Biochemist: The target is methionyl-tRNA formyltransferase from Legionellales, possibly just one domain of it, and the binder is a 68-residue miniprotein.

Target sequence: MFTMKIVFAGTPEFTLPCLNALIDSAHHLAAVYTQPDRPAGRGRKLQPSAVKSWALTHQIPVYQPENFKSDEAVAELAALKPDIMVVIAYGLILPKKVLSLPRLGCINVHASLLPRWRGASPIQQAVLHGDKETGVTIMQMDAGMDTGDMLVKRSCPVYPEDTAASLHDRLAQLAAGPLLETLELLAKDQAKPEKQDNALVSYAPKIKKEDAAINWHRSAVEIAQQVAAFNPWPIAYTQAGDDLLRIYKVQIVEPTFTAEPGTIMALDKKGMLVATADRALLVEQIQFPGSKAMTVADWLNAGRSQLQVNMVLR

Starting binder: SQIEDFLEFLEELDDDEFDDYASEIFEYDFSLIRLIRRFRYGDGSQAEENREELKRFLREVLGFSDDE

This is the structural model for those sequences.
């Protein structure tokens, strides 16, 4: 029996399948680290993270330092005497003295097949770039951003109908197995770390609202991937006259004629057909400023006039 | 209740305020962002279902109170 004392660090609901796997394992989950409670709502009431709420329900001690710069925060972690720290989407930088503090160091669950998609947005980048597979990588942490040695990988497909949201959910469930496998290997001193190949590195920078602006001069495939990748945030958008129109759902179609990219070629209960660089996109679900998201069919039934055939979206 | 106060908060935001709030929570909770968008902007025919789904997530995942 190889029981380790684990300290977990993470913040969002993405981590919960891994937490459930850890508490059900033979290992001892001694404490949870998560970001401080955040102001939310009018009145700025503090709201706990998903990890904090989970830990309170399971009666696991919770620690919420602002950072690890103070000797007090580092000493508090040291007093727990962890064998290993498991880090998933924590959002705080761990300095070198913290990374080396657990007997076996710190491992991270990263939502890509490293070295592809180092950084903040690996899930969105996989969808945005049309990757056919992705996965999780369990990595030994070092001082760099997702630069440490890889311990275990697990792949899964990216389906044509995926959005960032659906892929996020699949990866969260996928991560528990390779995490437990990695912990077993480390407990038995059987892990075989693999250095990341620098020639294969790509980066997934933090997503900005501006990234979601549609360029209709791109291919139908590229734009459809953008729409899927930025669901549920920031939501792909285009300029429709004076309005910033959000586009939630599209299908790629072969048009019967050609038009300047961005031209509304048809507008009926099937959707709004828009020209691209190569094929067309049938836009099915839209949102105007101040309004609900709705199907194009419902928009037409409302008798609105902001969209019309031959208008050019920008 | 804590849940009802949060729902009222979401309904009071204009589009820019909502986008700023969503940007603030984006990195931490994809499910919350999806659920609040469905609640705030979703199809009226799904309004009761979207509301109940968000309330369930707030209670069960984020530990919000139903208590009045």
């Amino acid at each position: 029996m190889f029981t380790m004392k684990i300290v977990f660090a993470g913040t969002p609901e993405f981590t919960l399948p891994c937490l459930n796997a850890l508490i059900d394992s033979a290992h001892h989950l001694a404490a949870v680290y998560t970001q401080p409670d955040r102001p939310a709502g009018r009145g700025r009431k503090l709201q706990p993270s998903a990890v904090k709420s989970w830990a309170l329900t399971h009666q696991i001690p919770v620690y919420q330092p602002e950072n690890f710069k103070s000797d007090e925060a580092v000493a508090e972690l040291a007093a727990l005497k962890p064998d290993i720290m498991v880090v998933i989407a924590y959002g705080l930088i761990l300095p070198k003295k913290v990374l080396s503090l657990p007997r076996l160091g710190c491992i991270n669950v990263h939502a890509s097949l490293l070295p592809r998609w180092r950084g903040a947005s690996p899930i969105q980048q996989a969808v945005l770039h049309g990757d056919k597979e992705t996965g999780v990588t369990i990595m030994q942490m070092d001082a760099g951003m997702d630069t440490g040695d890889m311990l275990v990988k697990r792949s899964c497909p990216v389906y044509p109908e995926d959005t960032a949201a659906s892929l996020h959910d699949r990866l969260a469930q996928l991560a528990a197995g390779p995490l437990l496998e990695t912990l077993e290997l480390l407990a038995k001193d059987q892990a075989k770390p693999e250095k990341q190949d620098n020639a294969l590195v790509s980066y997934a920078p933090k997503i900005k609202k501006e990234d979601a602006a549609i360029n209709w001069h791109r291919s139908a495939v590229e734009i459809a991937q953008q729409v899927a990748a930025f669901n549920p945030w920031p939501i792909a958008y285009t300029q429709a006259g004076d309005d910033l129109l959000r586009i939630y759902k599209v299908q790629i179609v072969e048009p019967t004629f050609t038009a300047e990219p961005g031209t509304i070629m048809a507008l009926d209960k099937k959707g709004m057909l828009v020209a691209t660089a190569d094929r067309a996109l049938l836009v099915e679900q839209i949102q105007f400023p101040g309004s609900k998201a709705m199907t194009v069919a419902d928009w037409l039934n409302a008798g609105r006039s902001q969209l019309q055939v031959n208008m050019v979206l920008r | 209740s804590q849940i009802e106060d949060f729902l009222e908060f979401l309904e009071e935001l204009d589009d820019d305020e909502f986008d700023d709030y969503a940007s603030e929570i984006f990195e931490y909770d994809f499910s919350l962002i999806r659920l609040i968008r469905r609640f705030r902007y979703g199809d009226g025919s799904q309004a009761e279902e979207n509301r109940e789904e968000l309330k369930r997530f707030l209670r069960e995942v984020l530990g919000f109170s139903d208590d009045e």

Nobody has measured affinity here; the structures and the verdicts on binding are all computed predictions.

The first trial is Phe9→Leu + Ala22→Leu + Leu62→Ala. In the starting design, Phe9 on helix 1 packs against the target's Gly41 and Arg42. Ala22 on helix 2 only grazes the target's Trp233, while Leu62 on helix 4 packs on Ala50 and its backbone hydrogen-bonds to Ser53. Is it true, as my colleague thinks, that this variant is predicted to bind more poorly than the parent?

Structural biologist: Yes, your colleague is right: predicted binding is worse, so the starting design remains the parent. Leu22 now packs on Trp233, but Leu9 makes only slight contact with Ala40 and Arg42. Ala62 keeps the backbone bond to Ser53 and loses the packing on Ala50. The likely reason is lost hydrophobic contact at 9 and 62, though the trial can't separate the two.

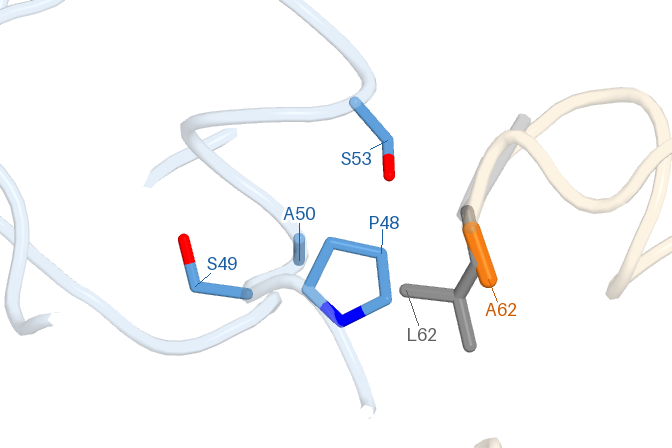
Leu62→Ala, with the old side chain in gray, the new one in orange and the target's Pro48, Ser49, Ala50 and Ser53 in blue. Each close-up shows one of several predicted models, with close polar atoms joined by dashes; the description keeps to bonds found in a majority of the models.

Biochemist: Next is Phe9→Trp + Asp43→Phe. Phe9 still sits on Gly41 and Arg42. Asp43, in the loop after helix 3, lies near the target's Asp298, a residue of the same charge. Would this pair be a predicted step backward?

Structural biologist: No, a step forward: the pair is predicted to bind better, and both mutations carry into the new parent. Trp9 packs on the same Gly41 and Arg42. Phe43 gains a whole patch, packing on Gln285, Ala293, Met294 and Thr295. Swapping a repelled negative charge for a hydrophobic ring probably helps, but the trial doesn't isolate it from Trp9.

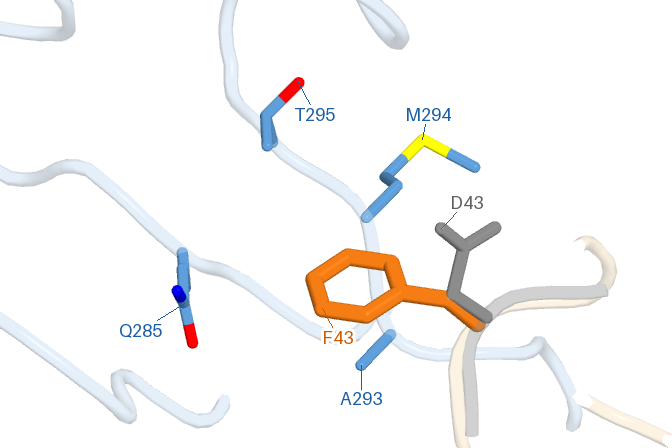
Asp43→Phe beside the target's Gln285, Ala293, Met294 and Thr295.

Biochemist: Now Arg37→Gly + Tyr41→Gln + Gly42→Leu, around the end of helix 3. The side chain of Arg37 hydrogen-bonds to the backbone of the target's Pro232 and packs on Ile235 and Tyr248, despite having Arg246 close by. Tyr41 packs on Gln287 and shares a backbone-to-backbone hydrogen bond with Ala293. Gly42 brushes Lys292 and Ala293. If we swap these in, is the binder predicted to hold on any differently?

Structural biologist: Yes, it is predicted to lose hold badly, and the parent stays. Gly37 and Leu42 have no steady contact with the target. Gln41 packs on Tyr248 and Ala293, but the Gln287 contact and the backbone bond are gone. Glycine has no side chain to replace what Arg37 did, which probably accounts for part of the loss; the shares of the other two are unknown.

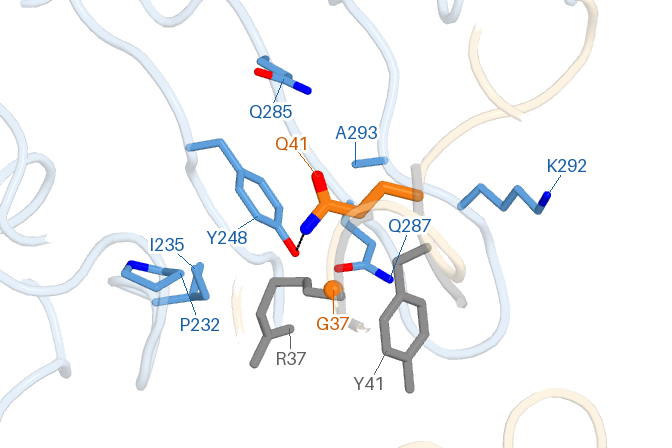
Arg37→Gly and Tyr41→Gln, with the target's Pro232, Ile235, Tyr248, Gln285, Gln287, Lys292 and Ala293.

Biochemist: Consider Glu24→Asp + Phe64→Pro. Glu24, on helix 2, forms a salt bridge with the target's Arg44. Phe64, in the tail after helix 4, packs on Gln47. My colleague expects weaker predicted binding than the parent's. Is that so?

Structural biologist: It is, and by a wide margin in the predictions, so the parent is unchanged. Asp24 loses the salt bridge, leaving a hydrogen bond from its backbone to the target's Arg38. Pro64 has no steady contact. Asp20, elsewhere on helix 2, also loses its salt bridge with Lys209. Aspartate's shorter side chain may not reach Arg44, but the two mutations can't be told apart here.

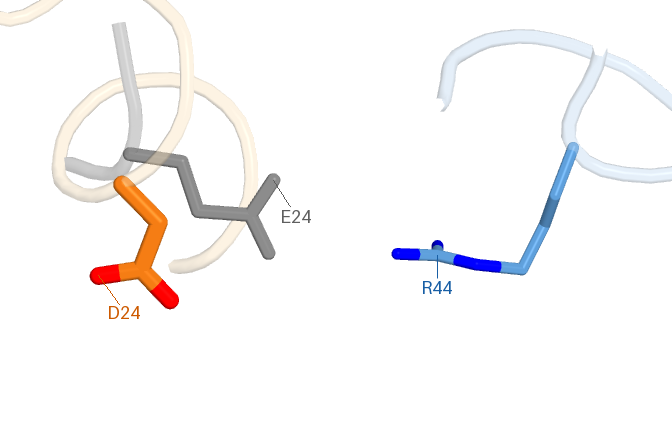
Glu24→Asp near the target's Arg44.

Biochemist: Then Phe30→Met + Phe39→Tyr, both on helix 3. Phe30 packs on the target's Gln124, Ala164, His168 and Pro232, and Phe39 just grazes Lys292. Would that be a step backward in the predictions?

Structural biologist: No, more like standing still: predicted binding is about the same, and neither mutation is kept. Met30 retains His168 and Pro232 but gives up Gln124 and Ala164. Tyr39 gains a hydrogen bond to Lys292, made by its backbone. Methionine is also large and hydrophobic, which probably lets it stand in for phenylalanine.

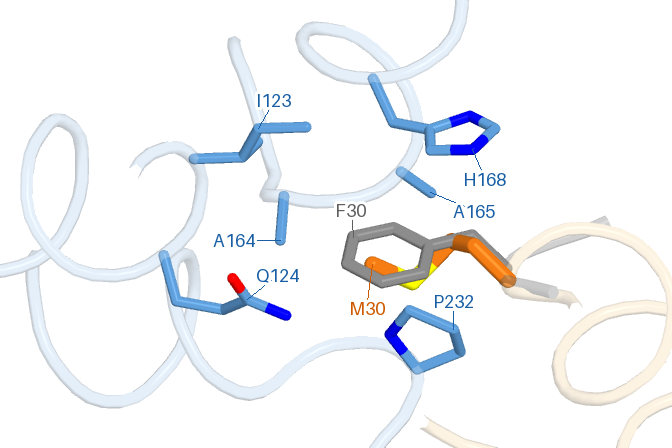
Phe30→Met among the target's Ile123, Gln124, Ala164, Ala165, His168 and Pro232.

Biochemist: Phe30→Met comes again, this time with Arg40→Lys + Gly44→Ala. Phe30 has the same contacts as before. Arg40, on helix 3, hydrogen-bonds to Lys292 through its backbone, and Gly44, in the following loop, has no steady contact. Does the binder hold on any differently, by prediction?

Structural biologist: Yes, it is predicted to hold on better, and all three mutations join the parent. Met30 packs on Ala164, Ala165, His168 and Pro232. Lys40 keeps the backbone bond, and Ala44 lightly touches Lys292. These are small changes, and they don't clearly explain the gain or show which mutation earns it.

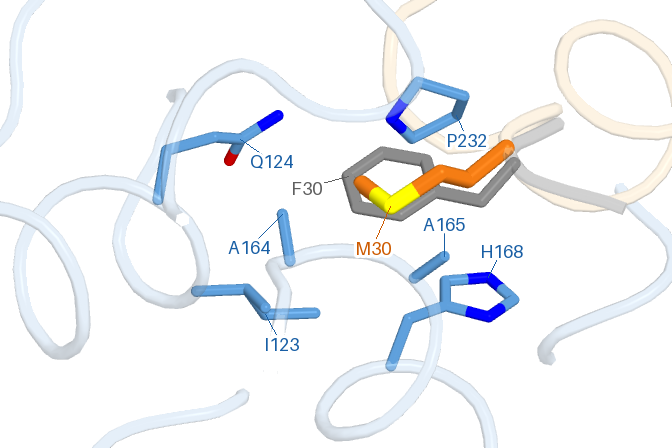
Phe30→Met with the target's Ile123, Gln124, Ala164, Ala165, His168 and Pro232.

Biochemist: The next trial is Phe6→Leu + Trp9→Phe + Phe39→Tyr. On helix 1, Phe6 packs on the target's Gly41, and Trp9 on Gly41 and Arg42. Phe39 now has a backbone hydrogen bond to Lys292. Is my colleague right to expect poorer predicted binding than the parent's?

Structural biologist: No, binding is predicted to be comparable, and the parent stays as it was. Leu6 makes lighter contact with Gly41, Phe9 covers the same two residues as Trp9, and Tyr39 keeps the backbone bond. Either aromatic ring seems to serve at position 9.

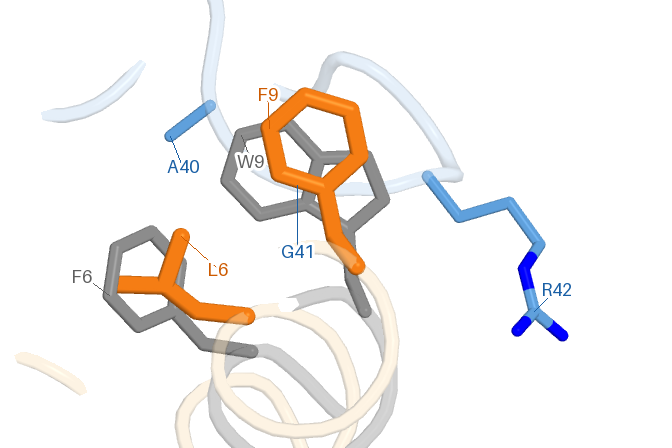
Phe6→Leu and Trp9→Phe beside the target's Ala40, Gly41 and Arg42.

Biochemist: Take Gly42→Ser + Val61→Tyr. Gly42 brushes the target's Lys292 and Ala293, and Val61 on helix 4 packs on Glu13. A step backward, would you expect?

Structural biologist: Yes, predicted binding worsens greatly, and the parent is retained. Ser42 still brushes Lys292. Tyr61 leaves Glu13 for Leu16, and Phe43 loses its contact with Gln285. The much larger ring may fit poorly where valine sat, though Ser42 could share the blame.

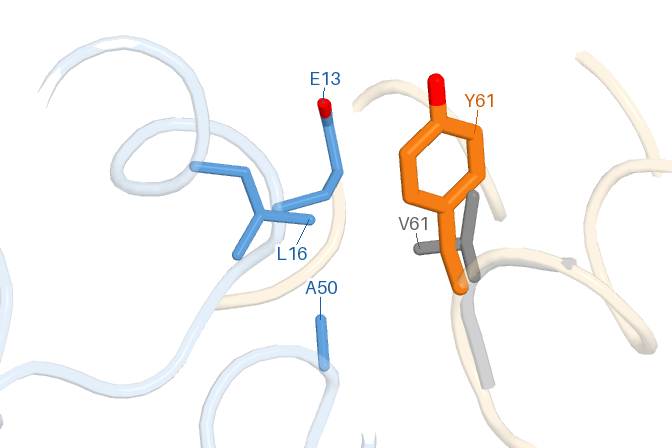
Val61→Tyr near the target's Glu13, Leu16 and Ala50.

Biochemist: Now Asp29→Phe + Met30→Ser + Arg34→Tyr. Asp29, just before helix 3, scarcely meets the target's Pro12. Met30 packs on Ala164, Ala165, His168 and Pro232. Arg34 packs on Ala165 and Pro232 and forms a salt bridge with Asp169. With these swapped in, does the predicted hold change?

Structural biologist: Yes, it is predicted to be far weaker, so the parent stands. The model doesn't place this variant reliably on the target, so there are no new contacts to interpret. Serine is small and polar where methionine was hydrophobic, and tyrosine can't replace arginine's positive charge opposite Asp169. Either could plausibly hurt, as could Phe29.

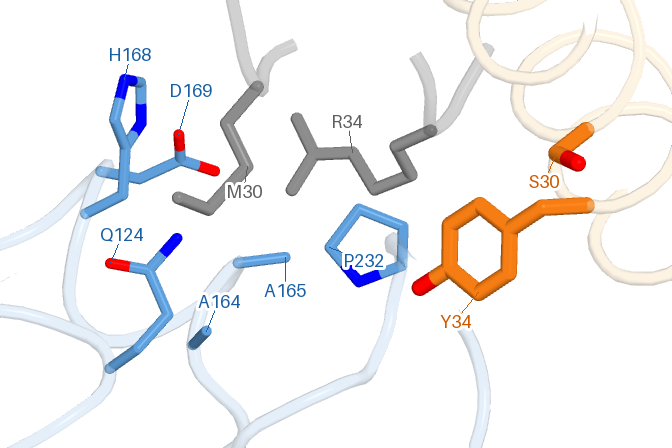
Met30→Ser and Arg34→Tyr, with the variant laid onto the earlier design's pose, near the target's Gln124, Ala164, Ala165, His168, Asp169 and Pro232.

Biochemist: Next, Ser23→Glu + Glu60→Asp. Ser23 on helix 2 packs on the target's Trp233; Glu60 on helix 4 has no steady contact. Is this predicted to bind more poorly than the parent, as my colleague believes?

Structural biologist: No, the prediction is about even, and the parent doesn't change. Glu23 keeps Trp233 and adds packing and a salt bridge with Lys209, while Asp60 still touches nothing steadily. Lys209 already pairs with the binder's Asp20, so a second negative charge may add little.

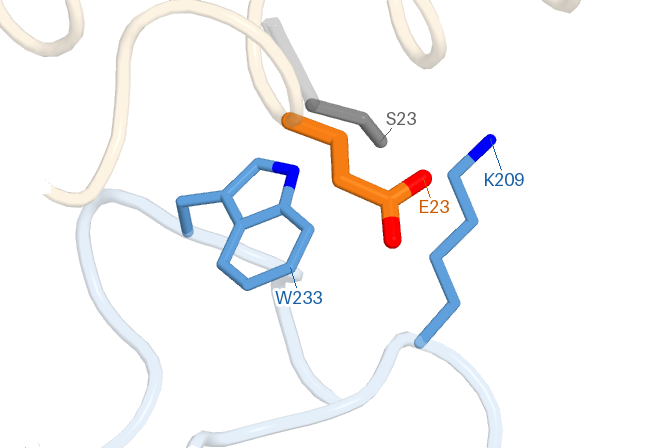
Ser23→Glu with the target's Lys209 and Trp233.

Biochemist: Ser23→Glu returns with Tyr28→Leu + Phe39→Tyr. Ser23 packs on Trp233, Tyr28 in the loop before helix 3 packs on the target's Thr11, and Phe39 has its backbone bond to Lys292. Is this a predicted step backward?

Structural biologist: Neither backward nor forward: predicted binding is about the same, and the parent remains. Glu23 again reaches Lys209 as well as Trp233. Leu28 packs on Thr11 and Arg38, and Tyr39 is left with only a light touch on Lys292. Leucine's hydrophobic bulk seems an adequate substitute for tyrosine at 28.

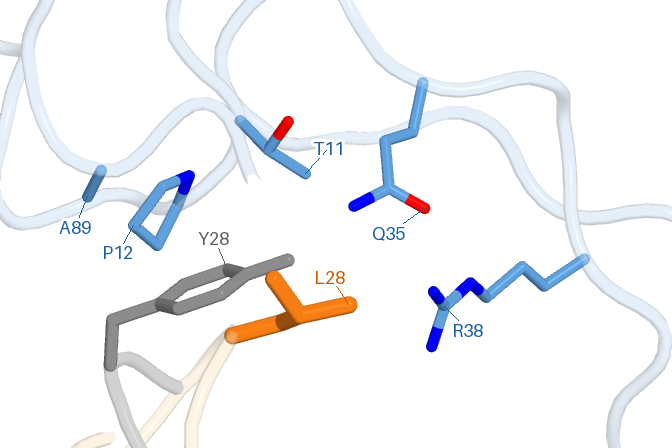
Tyr28→Leu among the target's Thr11, Pro12, Gln35, Arg38 and Ala89.

Biochemist: What about Phe6→Met + Glu24→Gln + Val61→Thr? Phe6 packs on Gly41, Glu24 now only skims the target's Arg38, and Val61 packs on Glu13. Is the binder predicted to hold on differently?

Structural biologist: Not really; the prediction is much the same, and the parent is kept. Met6 touches Gly41 lightly, Gln24 has no steady contact, and Thr61 still packs on Glu13. Threonine is close to valine in size, which probably explains why it is tolerated.

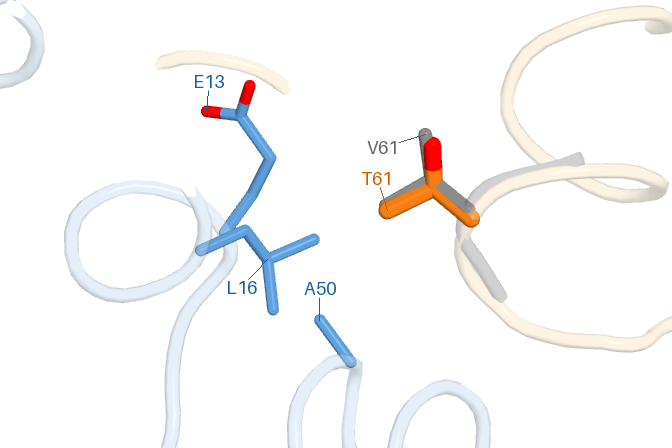
Val61→Thr beside the target's Glu13, Leu16 and Ala50.

Biochemist: Then Gln2→Glu + Lys55→Arg + Phe64→Met. Gln2, at the start of helix 1, hydrogen-bonds to the target's Gln47, which Phe64 also packs on. Lys55 on helix 4 has no steady contact. My colleague predicts a poorer binder than the parent. Do you agree?

Structural biologist: No, the two are predicted to be comparable, and the parent stays. Glu2 keeps the hydrogen bond to Gln47, Met64 touches that residue more lightly, and Arg55 remains uninvolved. Glutamine can pair with either a neutral or a charged polar partner, so the swap at 2 is unsurprising.

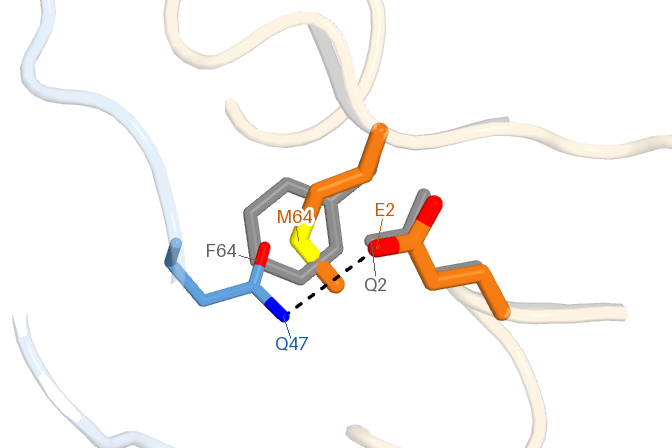
Gln2→Glu and Phe64→Met at the target's Gln47.

Biochemist: Last, Ser23→Glu + Tyr28→Leu, without the change at 39. Ser23 packs on Trp233 and Tyr28 on Thr11. Would this be a step backward?

Structural biologist: No, it is predicted to stand still, and the parent is unchanged. Glu23 once more packs on Lys209 and Trp233 and forms the salt bridge with Lys209. Leu28 packs on Thr11, as tyrosine did. The extra salt bridge again brings no visible predicted gain.

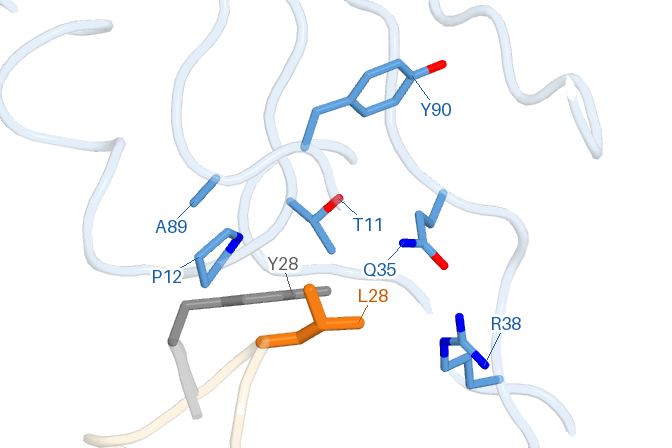
Tyr28→Leu with the target's Thr11, Pro12, Gln35, Arg38, Ala89 and Tyr90.

Biochemist: So which design comes out on top?

Structural biologist: The parent set by Phe30→Met + Arg40→Lys + Gly44→Ala, which also carries Phe9→Trp + Asp43→Phe. It is predicted to bind far better than the starting design.

Final binder: SQIEDFLEWLEELDDDEFDDYASEIFEYDMSLIRLIRRFKYGFASQAEENREELKRFLREVLGFSDDE

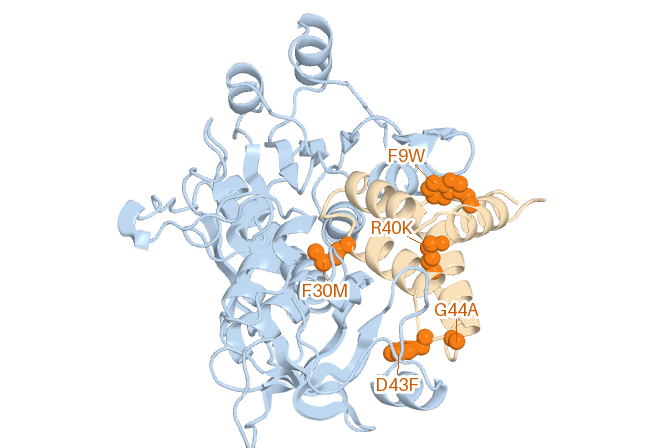
The whole final complex, with the target in pale blue, the binder in pale orange and the side chains that differ from the start as orange spheres.

Biochemist: What does this target want from a binder?

Structural biologist: The predictions favor helix 3 as the core. Position 30 wants a large hydrophobic side chain, methionine or phenylalanine, against Ala164, His168 and Pro232. Arginine at 34 and 37, tyrosine at 41 and glycine at 42 look worth keeping, since replacing them came only in combinations predicted to be far worse.

Around that core, position 9 favors an aromatic ring over Gly41 and Arg42, and 43 a hydrophobic one rather than a negative charge near Asp298. Leucine at 62 suits Ala50. Position 61 accepts valine or threonine, while tyrosine there is suspect. Position 64 tolerates phenylalanine or methionine; proline is a risk, though it was tried only alongside Asp24.

Positions 6, 23, 28 and 39 are more forgiving in the predictions. The things to avoid are small or polar residues in the hydrophobic contacts, lost arginines on helix 3, and counting on one more salt bridge to Lys209.